Designing a nanobody against the FliG C-terminal domain

A methionine lies among the helices of this site, in a hydrophobic patch accompanied by glutamates and arginines. The target is a flagellar motor switch protein FliG C-terminal domain-containing protein from a Syntrophobacteraceae bacterium, and the binder is a 121-residue nanobody. All structures and effects on binding described here come from prediction, not from laboratory measurement.

Target sequence: MQNEDDPNTQSETQSPASKVREVEKLASRLLEMSVNEKIKLAMLGDAEARRLLVRDSNRLVQMAILENPRLTDNEIISMANSRSTPEEMLRAIAGNRYWCRTYAVRLALVKNPKTPPSLALRMVGGLVSSDLKLLSNSKSISPAVAHQAKKLAFKNK

Starting binder: QVQLVESGGGLVQAGDSLRLSCAASGLTGGNYVMGWFRQAPGREREFVASIDWETGDTYGTDSVKGRFAISRDNAKNTMYLQMNSLKPEDTAVYYCAALAQTRRGYVRLYWGQGTQVTVSS

The predicted pose of the binder on its target:
């Protein structure tokens, strides 16, 4: 509450160690934040906050990340590659034409075992032969997707 | 157009039950997460419970554990909050919320206008 700690604000704001401590404490602060505070941070915060919040247990927090206008292509690629990304986020990424313009995003979604097979099948036809060959032998994706990749790799020589 | 309309609020006595409803329209597909929040006078809006619409998986805050239950009816596109053993500290405006994908593919946060729950002792 108060406030013996306040008399030394000037020395703390001048300390290089104080600035480093503030940066390192983001992960600790997330553990103590309310769901509403985490949703706001997901929608308005920076990439470091979003990277940590994608692992939150609350689906509202996770989905709120995708509302953030500062979300980058690299973050989308990373989420599409990660097996920690919930299916709901993968569906939303797959349904956004702008994000899916990037080859790396489409490949990541097809390779991700949590991507619904119907969405992966829609995207597999746009992959290059070398990736199709790798997918055709993958044990981590749906057999239907691997089979389609094999058909397409065969037809493309 | 997404619209969320809450109903079922009112004035009750401590120990009573209420069931809140949130009727959703304009949410096409099944890829969204819905939840209940509440805001007491002079306090910040707080999370109560959420439900993943596709799977039916739920999550609720500890402060209402064992007393409140969130559920859904897919056919009616309606979410519910069953509130049992109500206490004066449950007095708040209760809001329905949804994080849902627009037709253009972007995720947006939608809010209802809220329904008042008042629990008198």
């Amino acid at each position: 509450m108060q406030n013996e700690d306040d008399p030394n604000t000037q020395s703390e704001t001048q300390s290089p160690a104080s600035k480093v401590r503030e940066v390192e404490k983001l992960a600790s602060r997330l553990l103590e934040m309310s769901v509403n505070e985490k949703i706001k941070l997901a929608m308005l915060g920076d990439a470091e906050a979003r990277r940590l919040l994608v692992r939150d247990s609350n689906r509202l927090v996770q989905m709120a990340i995708l509302e953030n206008p500062r979300l980058t292509d690299n973050e989308i690629i990373s989420m599409a590659n990660s097996r920690s990304t919930p299916e709901e986020m993968l569906r939303a990424i797959a349904g956004n034409r702008y994000w899916c313009r990037t080859y790396a995003v489409r490949l990541a979604l097809v390779k991700n075992p949590k991507t619904p097979p119907s969405l992966a099948l829609r995207m597999v036809g746009g992959l290059v032969s070398s990736d199709l060959k790798l997918l055709s032998n993958s044990k981590s994706i749906s057999p239907a997707v691997a089979h389609q990749a094999k058909k397409l790799a065969f037809k493309n020589k | 157009q997404v619209q969320l309309v809450e109903s079922g609020g009112g004035l009750v006595q401590a120990g009573d039950s209420l069931r809140l409803s949130c009727a959703a329209s304009g949410l096409t597909g099944g890829n969204y997460v819905m939840g209940w929040f509440r805001q007491a006078p002079g306090r910040e809006r707080e999370f109560v419970a959420s439900i993943d619409w596709e799977t039916g998986d739920t999550y609720g805050t500890d402060s209402v554990k064992g007393r409140f239950a969130i559920s859904r009816d897919n056919a009616k596109n309606t979410m519910y909050l069953q509130m049992n053993s109500l206490k004066p500290e449950d007095t708040a405006v209760y809001y329905c919320a949804a994080l849902a994908q627009t037709r253009r593919g972007y995720v947006r946060l939608y809010w209802g206008q809220g329904t008042q729950v008042t629990v008198s002792s």

Numbering runs sequentially along each chain, without an antibody scheme. Every replacement is made in the binder, and each design is compared with the parent sequence, meaning the best one so far.

1. Q: Does replacing Leu99 with Ala in CDR3 gain or lose affinity? A: It loses a great deal of predicted affinity. Leu99 rests against target Leu60, Met63 and Ala64, and with alanine the binder cannot be placed reliably. The starting binder seems to depend on this hydrophobic contact, and it remains the parent sequence.

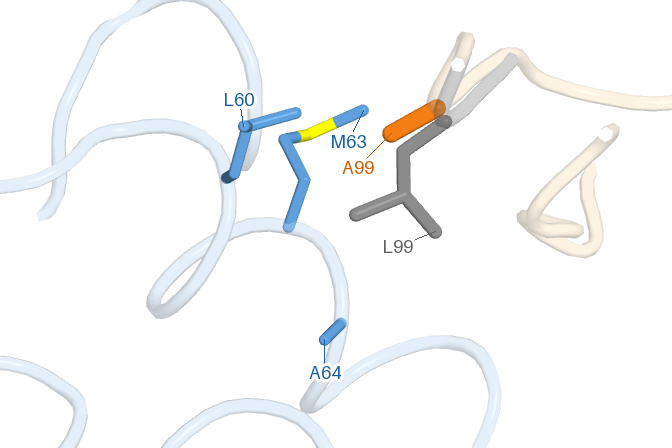
Leu99 to Ala, overlaid on the parent pose near target Leu60, Met63 and Ala64, with the old side chain gray, the new one orange and target residues blue. These views use one predicted model apiece and draw its polar contacts as dashes; the discussion ignores those that don't recur across predictions.

2. Q: Will Asn31 to Tyr in CDR1, with Glu54 to Arg in CDR2, let the binder engage more strongly? A: Yes, more strongly, by prediction. Glu54 only grazes target Arg91, whereas Arg54 lies against it, despite their like charges, and forms salt bridges with target Glu87 and Glu88. Tyr31 finds no steady partner, giving up Asn31's contact with Arg91 and hydrogen bond to the Glu88 backbone. Binder Tyr32 now meets target Met63 and Ala92. The salt bridges plausibly help, though neither replacement is tested alone. Both are carried forward.

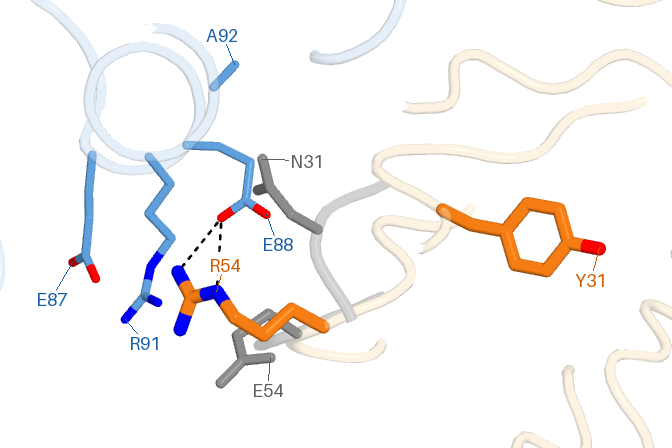
Glu54 to Arg and Asn31 to Tyr, with target Glu87, Glu88, Arg91 and Ala92.

3. Q: Is Arg104 to Asp in CDR3 positive, negative or null for affinity? A: Strongly negative, the prediction suggests. Arg104 only brushes target Gly95, Asn96 and Arg97. Asp104 makes a backbone hydrogen bond to target Arg122 in a shifted pose, where binder Tyr32 leaves target Met63 and Ala92. The cost may come from that rearrangement, so a lightly engaged position is not necessarily free to change. Arg104 stays.

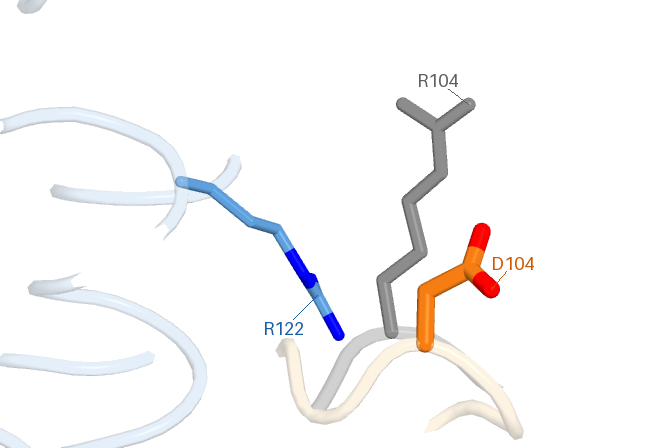
Arg104 to Asp near target Arg122, with the parent binder overlaid on the new pose.

4. Q: Does Arg54 to Asp leave the target bound more firmly than the parent sequence does? A: No, far less firmly, as modelled. Asp54 forms a salt bridge with target Arg91 but gives up those with Glu87 and Glu88. A short acidic side chain probably suits these glutamates poorly, even with an arginine to pair with. Arg54 stays.

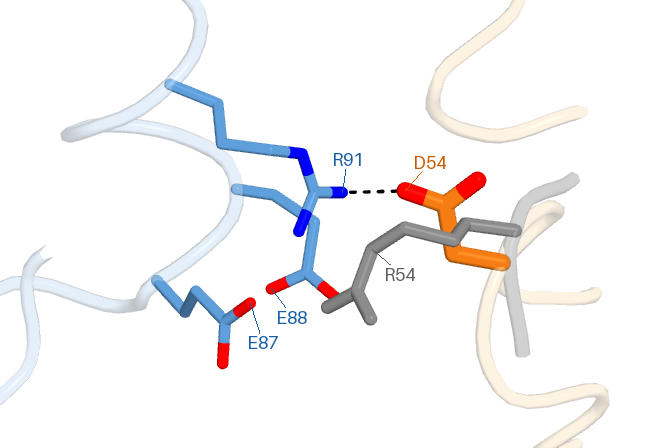
Arg54 to Asp, with target Glu87, Glu88 and Arg91.

5. Q: If we introduce Arg54 to Leu, with Tyr106 to Met in CDR3, should the binder improve? A: No, expect a decline. Leu54 touches target Glu88 but cannot form arginine's salt bridges. Tyr106 lies against target Asn96 and Tyr98, while Met106 scarcely reaches Asn96. Either loss could be responsible, and neither replacement is kept.

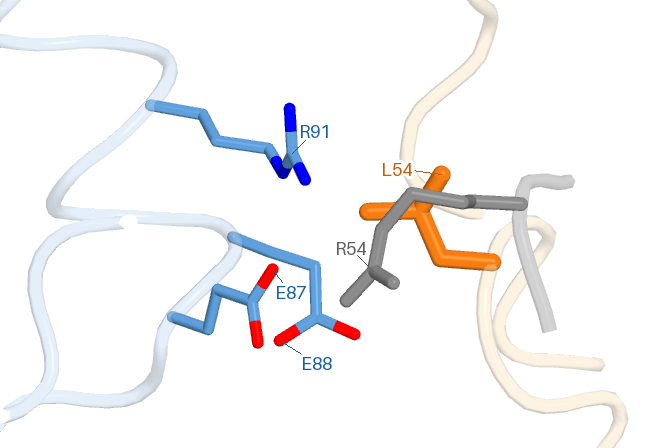
Arg54 to Leu, with target Glu87, Glu88 and Arg91.

6. Q: Would the binder bind better or worse after Val107 to Leu and Arg108 to Gly in CDR3? A: Much worse, by prediction. Leu107 adds target Met63 and Glu67 to valine's contact with Leu66. Gly108 makes a backbone hydrogen bond to Glu67 but lacks the side chain that arginine rests there, and binder Tyr106 loses target Asn96. Glycine may loosen the loop, or leucine may crowd it. The pair is dropped.

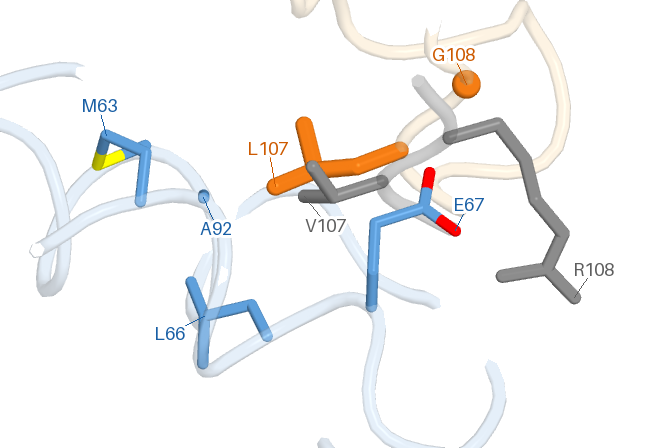
Val107 to Leu and Arg108 to Gly, with target Met63, Leu66, Glu67 and Ala92.

7. Q: Does the Tyr59 to His design, changed in CDR2, gain or lose affinity? A: Neither; predicted affinity is about unchanged. Tyr59 contacts target Ser57 and Asn58, and the smaller histidine ring keeps only Asn58. The Ser57 contact therefore seems dispensable. The parent sequence stands.

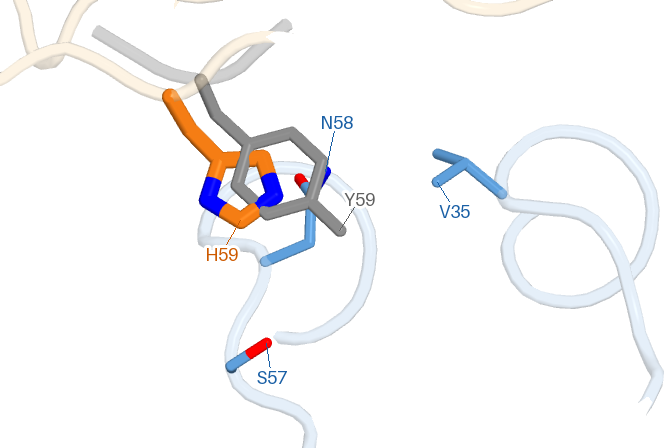
Tyr59 to His, with target Val35, Ser57 and Asn58.

8. Q: Will Asp52 to Tyr in CDR2, with Tyr106 to Val, let the binder engage more strongly? A: No, far less strongly, as computed. Tyr52 lies against target Arg59 and Glu88, removing a like-charge approach to Glu88 but also the salt bridge with Arg59. Val106 loses target Tyr98 and only skims Asn96. Both losses may contribute, and neither replacement is kept.

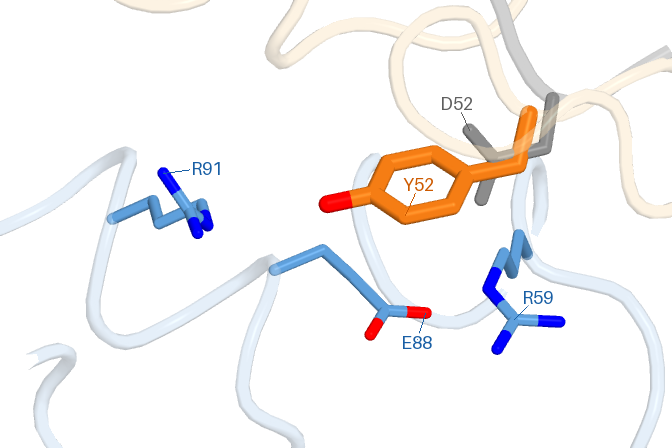
Asp52 to Tyr, with target Arg59, Glu88 and Arg91.

9. Q: Is Arg54 to Tyr, with Leu99 to Val, positive, negative or null for affinity? A: Most likely null, by prediction. Tyr54 keeps contact with target Arg91 without the glutamate salt bridges, and Val99 retains only Met63 of leucine's target partners. New contacts may compensate: binder Tyr32, Val33 and Phe37 reach target Arg91, Glu88 and Val35, respectively. The bridges appear replaceable in this combination, but the parent sequence stands.

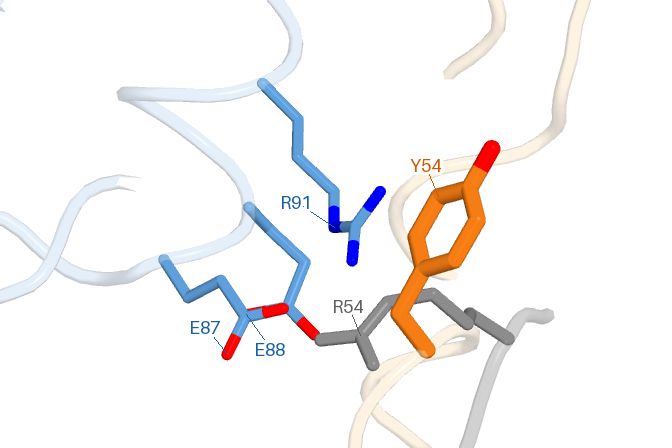
Arg54 to Tyr, with target Glu87, Glu88 and Arg91.

10. Q: Does Leu109 to Asp in CDR3 leave the target bound more firmly? A: No, the predicted hold is far weaker. Leu109 touches target Met43 and makes a backbone hydrogen bond to Glu67. With aspartate, no dependable binding arrangement emerges. A carboxylate is probably unwelcome beside both a hydrophobic methionine and another acid. Leu109 stays.

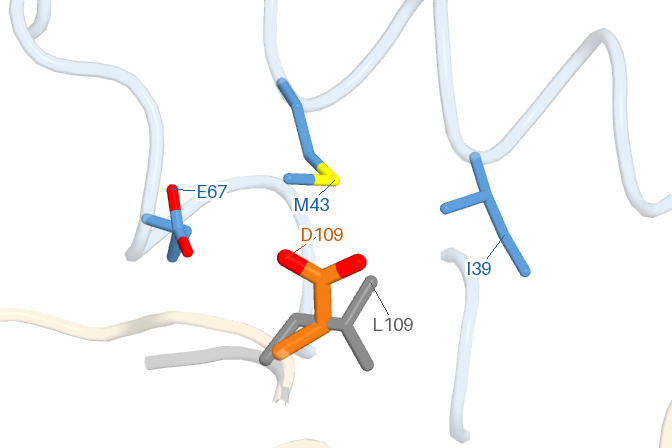
Leu109 to Asp, overlaid on the parent pose near target Ile39, Met43 and Glu67.

11. Q: If we introduce Leu109 to Phe, should we expect an improvement? A: No, expect a large decline. The ring contacts target Leu60 and Met63 in place of Met43 and Glu67. The pose shifts, and binder Tyr32 loses target Met63 and Ala92. Hydrophobic character alone seems insufficient here, perhaps because the ring is too bulky for leucine's place. Leu109 is retained.

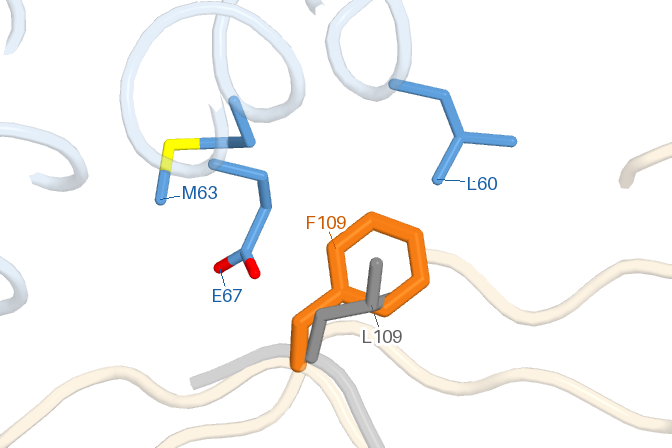
Leu109 to Phe near target Leu60, Met63 and Glu67, with the parent binder overlaid on the new pose.

12. Q: Would the binder bind better or worse after Tyr106 to Gln? A: Much worse, as modelled. Glutamine trades the ring's contacts with target Asn96 and Tyr98 for glancing ones with Arg91, Ala94 and Gly95. Binder Arg108 also stops resting on target Glu67. This single replacement shows that position 106 matters, possibly by helping to seat the surrounding loop. Tyr106 stays.

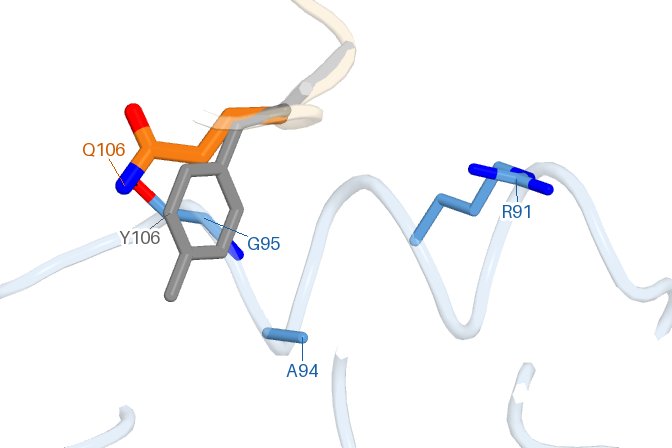
Tyr106 to Gln near target Arg91, Ala94 and Gly95, with the parent binder overlaid on the new pose.

13. Q: Does Asp52 to Asn, with Gly105 to Thr in CDR3, gain or lose affinity? A: It loses predicted affinity heavily. In the parent sequence, Asp52 pairs with target Arg59 and the Gly105 backbone hydrogen-bonds to target Asn96. The new design has no trustworthy placement, so its contacts cannot explain the result. Losing the charge or restricting the glycine backbone could each hurt. Neither replacement is kept.

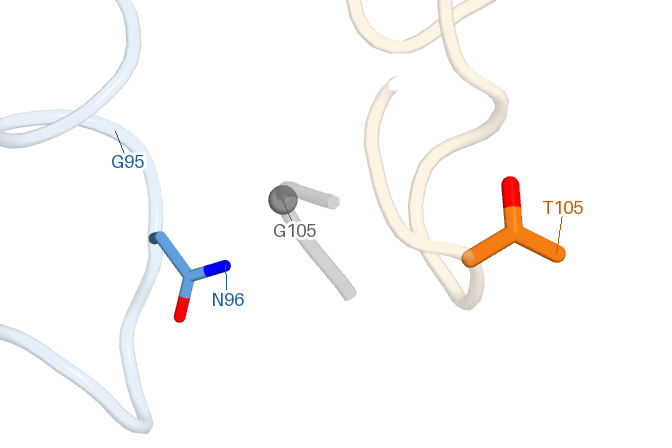
Gly105 to Thr, overlaid on the parent pose near target Gly95 and Asn96.

14. Q: Will Tyr106 to Arg and Leu109 to Ile let the binder engage more strongly? A: No, about as strongly, by prediction. Ile109 preserves leucine's contact with target Met43 and backbone hydrogen bond to Glu67. Arg106 loses target Tyr98 and only grazes Asn96, while binder Gln101 gains target Ala92. The contacts do not clearly explain why arginine is tolerated here when glutamine is not. The parent sequence stands.

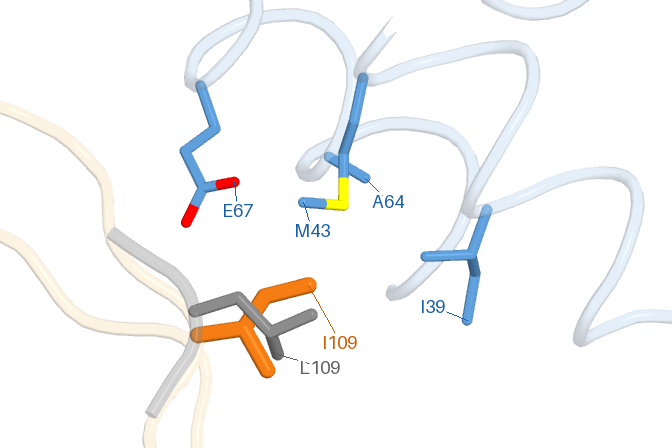
Leu109 to Ile, with target Ile39, Met43, Ala64 and Glu67.

15. Q: Is Leu99 to Ala positive, negative or null for affinity in the current parent sequence? A: Positive, the prediction suggests. Ala99 keeps target Met63 and releases Leu60 and Ala64. Binder Phe37 gains target Val35 and Asn36, and binder Val107 gains Met63, although binder Leu109 leaves target Met43. The same replacement is very damaging in design 1, which lacks Tyr31 and Arg54. Perhaps with those present the binder is steady enough to settle around a smaller side chain. Ala99 is carried forward.

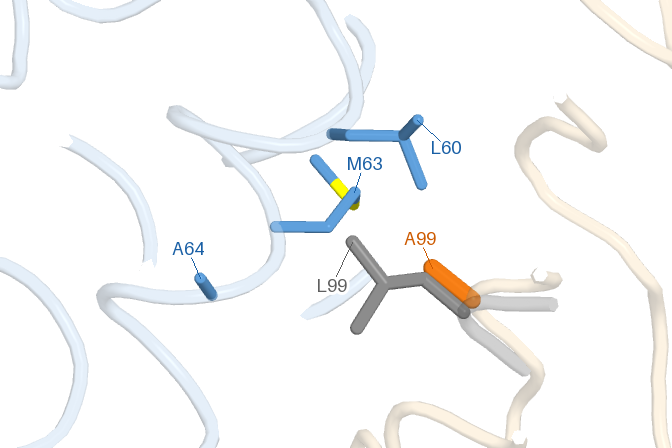
Leu99 to Ala, with target Leu60, Met63 and Ala64.

16. Q: Does Tyr106 to Phe leave the target bound more firmly than the new parent sequence does? A: No, about as firmly, as computed. Tyr106 now contacts target Asn96, and phenylalanine adds Tyr98 and Trp99. The hydroxyl seems unnecessary, yet the extra aromatic contacts bring no clear benefit. Tyr106 stays.

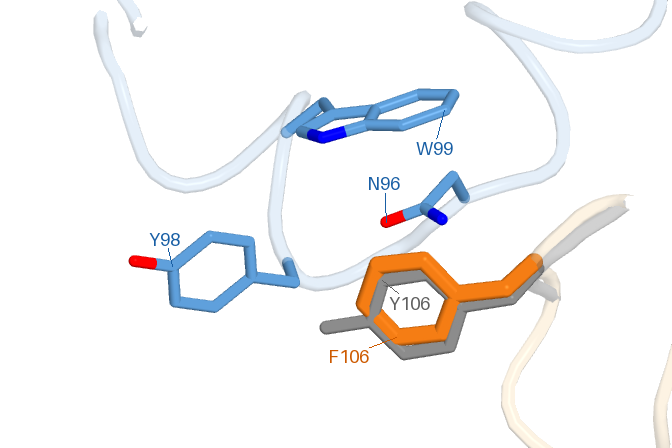
Tyr106 to Phe, with target Asn96, Tyr98 and Trp99.

17. Q: If we introduce Tyr32 to Trp in CDR1, should the binder improve? A: No, expect a steep decline. Tyr32 sits against target Met63 and Ala92, whereas the tryptophan design cannot be positioned with confidence. The larger ring may not fit against these helical residues. Tyr32 stays.

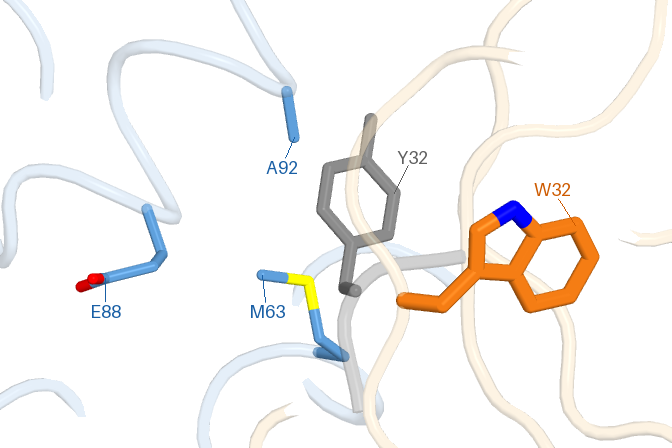
Tyr32 to Trp, with target Met63, Glu88 and Ala92.

18. Q: Would the binder bind better or worse after Val33 to Tyr in CDR1 and Arg108 to Lys? A: Far worse, by prediction. Tyr33 keeps valine's partners, target Arg59 and Leu60, but the pose shifts and binder Tyr32 loses target Met63 and Ala92. Lys108 gives up arginine's salt bridge with target Glu67 and merely brushes Gly95. Added bulk or the lost bridge could be responsible, and neither replacement is kept.

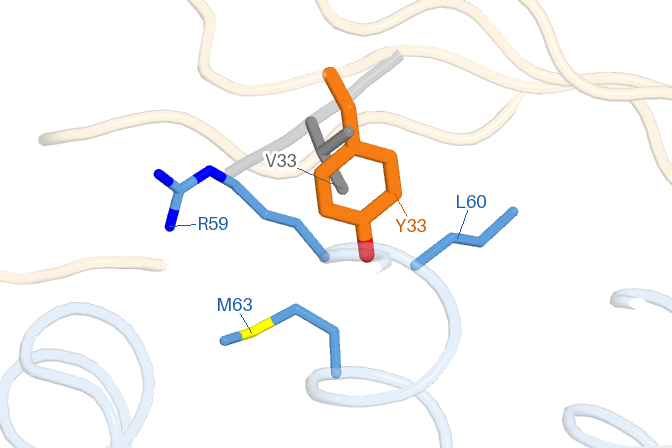
Val33 to Tyr, with target Arg59, Leu60 and Met63.

The best overall is design 15, which carries Asn31 to Tyr, Glu54 to Arg and Leu99 to Ala. It is predicted to bind far better than the starting binder, with a confidently modelled interface.

Final binder: QVQLVESGGGLVQAGDSLRLSCAASGLTGGYYVMGWFRQAPGREREFVASIDWRTGDTYGTDSVKGRFAISRDNAKNTMYLQMNSLKPEDTAVYYCAAAAQTRRGYVRLYWGQGTQVTVSS

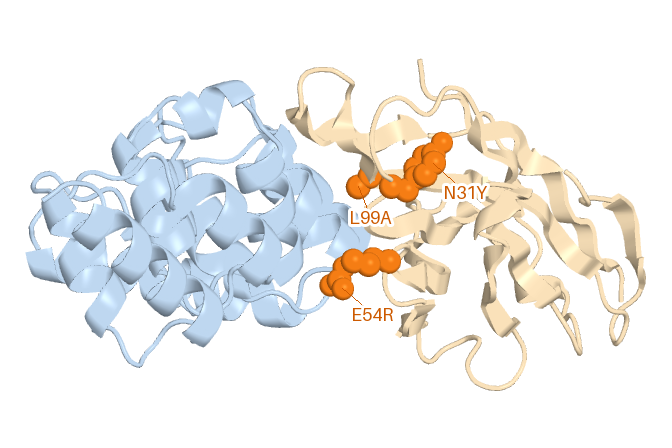
The whole final complex, with the target pale blue, the binder pale orange and side chains that differ from the start as orange spheres.

The predictions favor a binder that covers the target's hydrophobic surface with side chains of suitable size. Binder Tyr32, Ala99 and Val107 gather around target Met63, binder Val33 covers target Leu60, and framework Phe37 and Phe47 meet target Val35. Alanine at 99 is favored only in the background containing Tyr31 and Arg54. Binder position 109 suits leucine, with isoleucine tolerated in a paired replacement.

Around that patch, the predictions favor complementary charges: binder Asp52 against target Arg59, binder Arg54 against target Glu87 and Glu88, and binder Arg108 against target Glu67. The evidence for 52 and 108 comes only from paired replacements, and tyrosine can serve at 54 alongside Val99. Near target Asn96, they favor keeping binder Gly105 and either tyrosine or phenylalanine at 106, although arginine is tolerated there alongside Ile109.

In the binder, the predictions argue against aspartate at 54, 104 or 109, glutamine at 106, and the added bulk of tryptophan at 32 or phenylalanine at 109.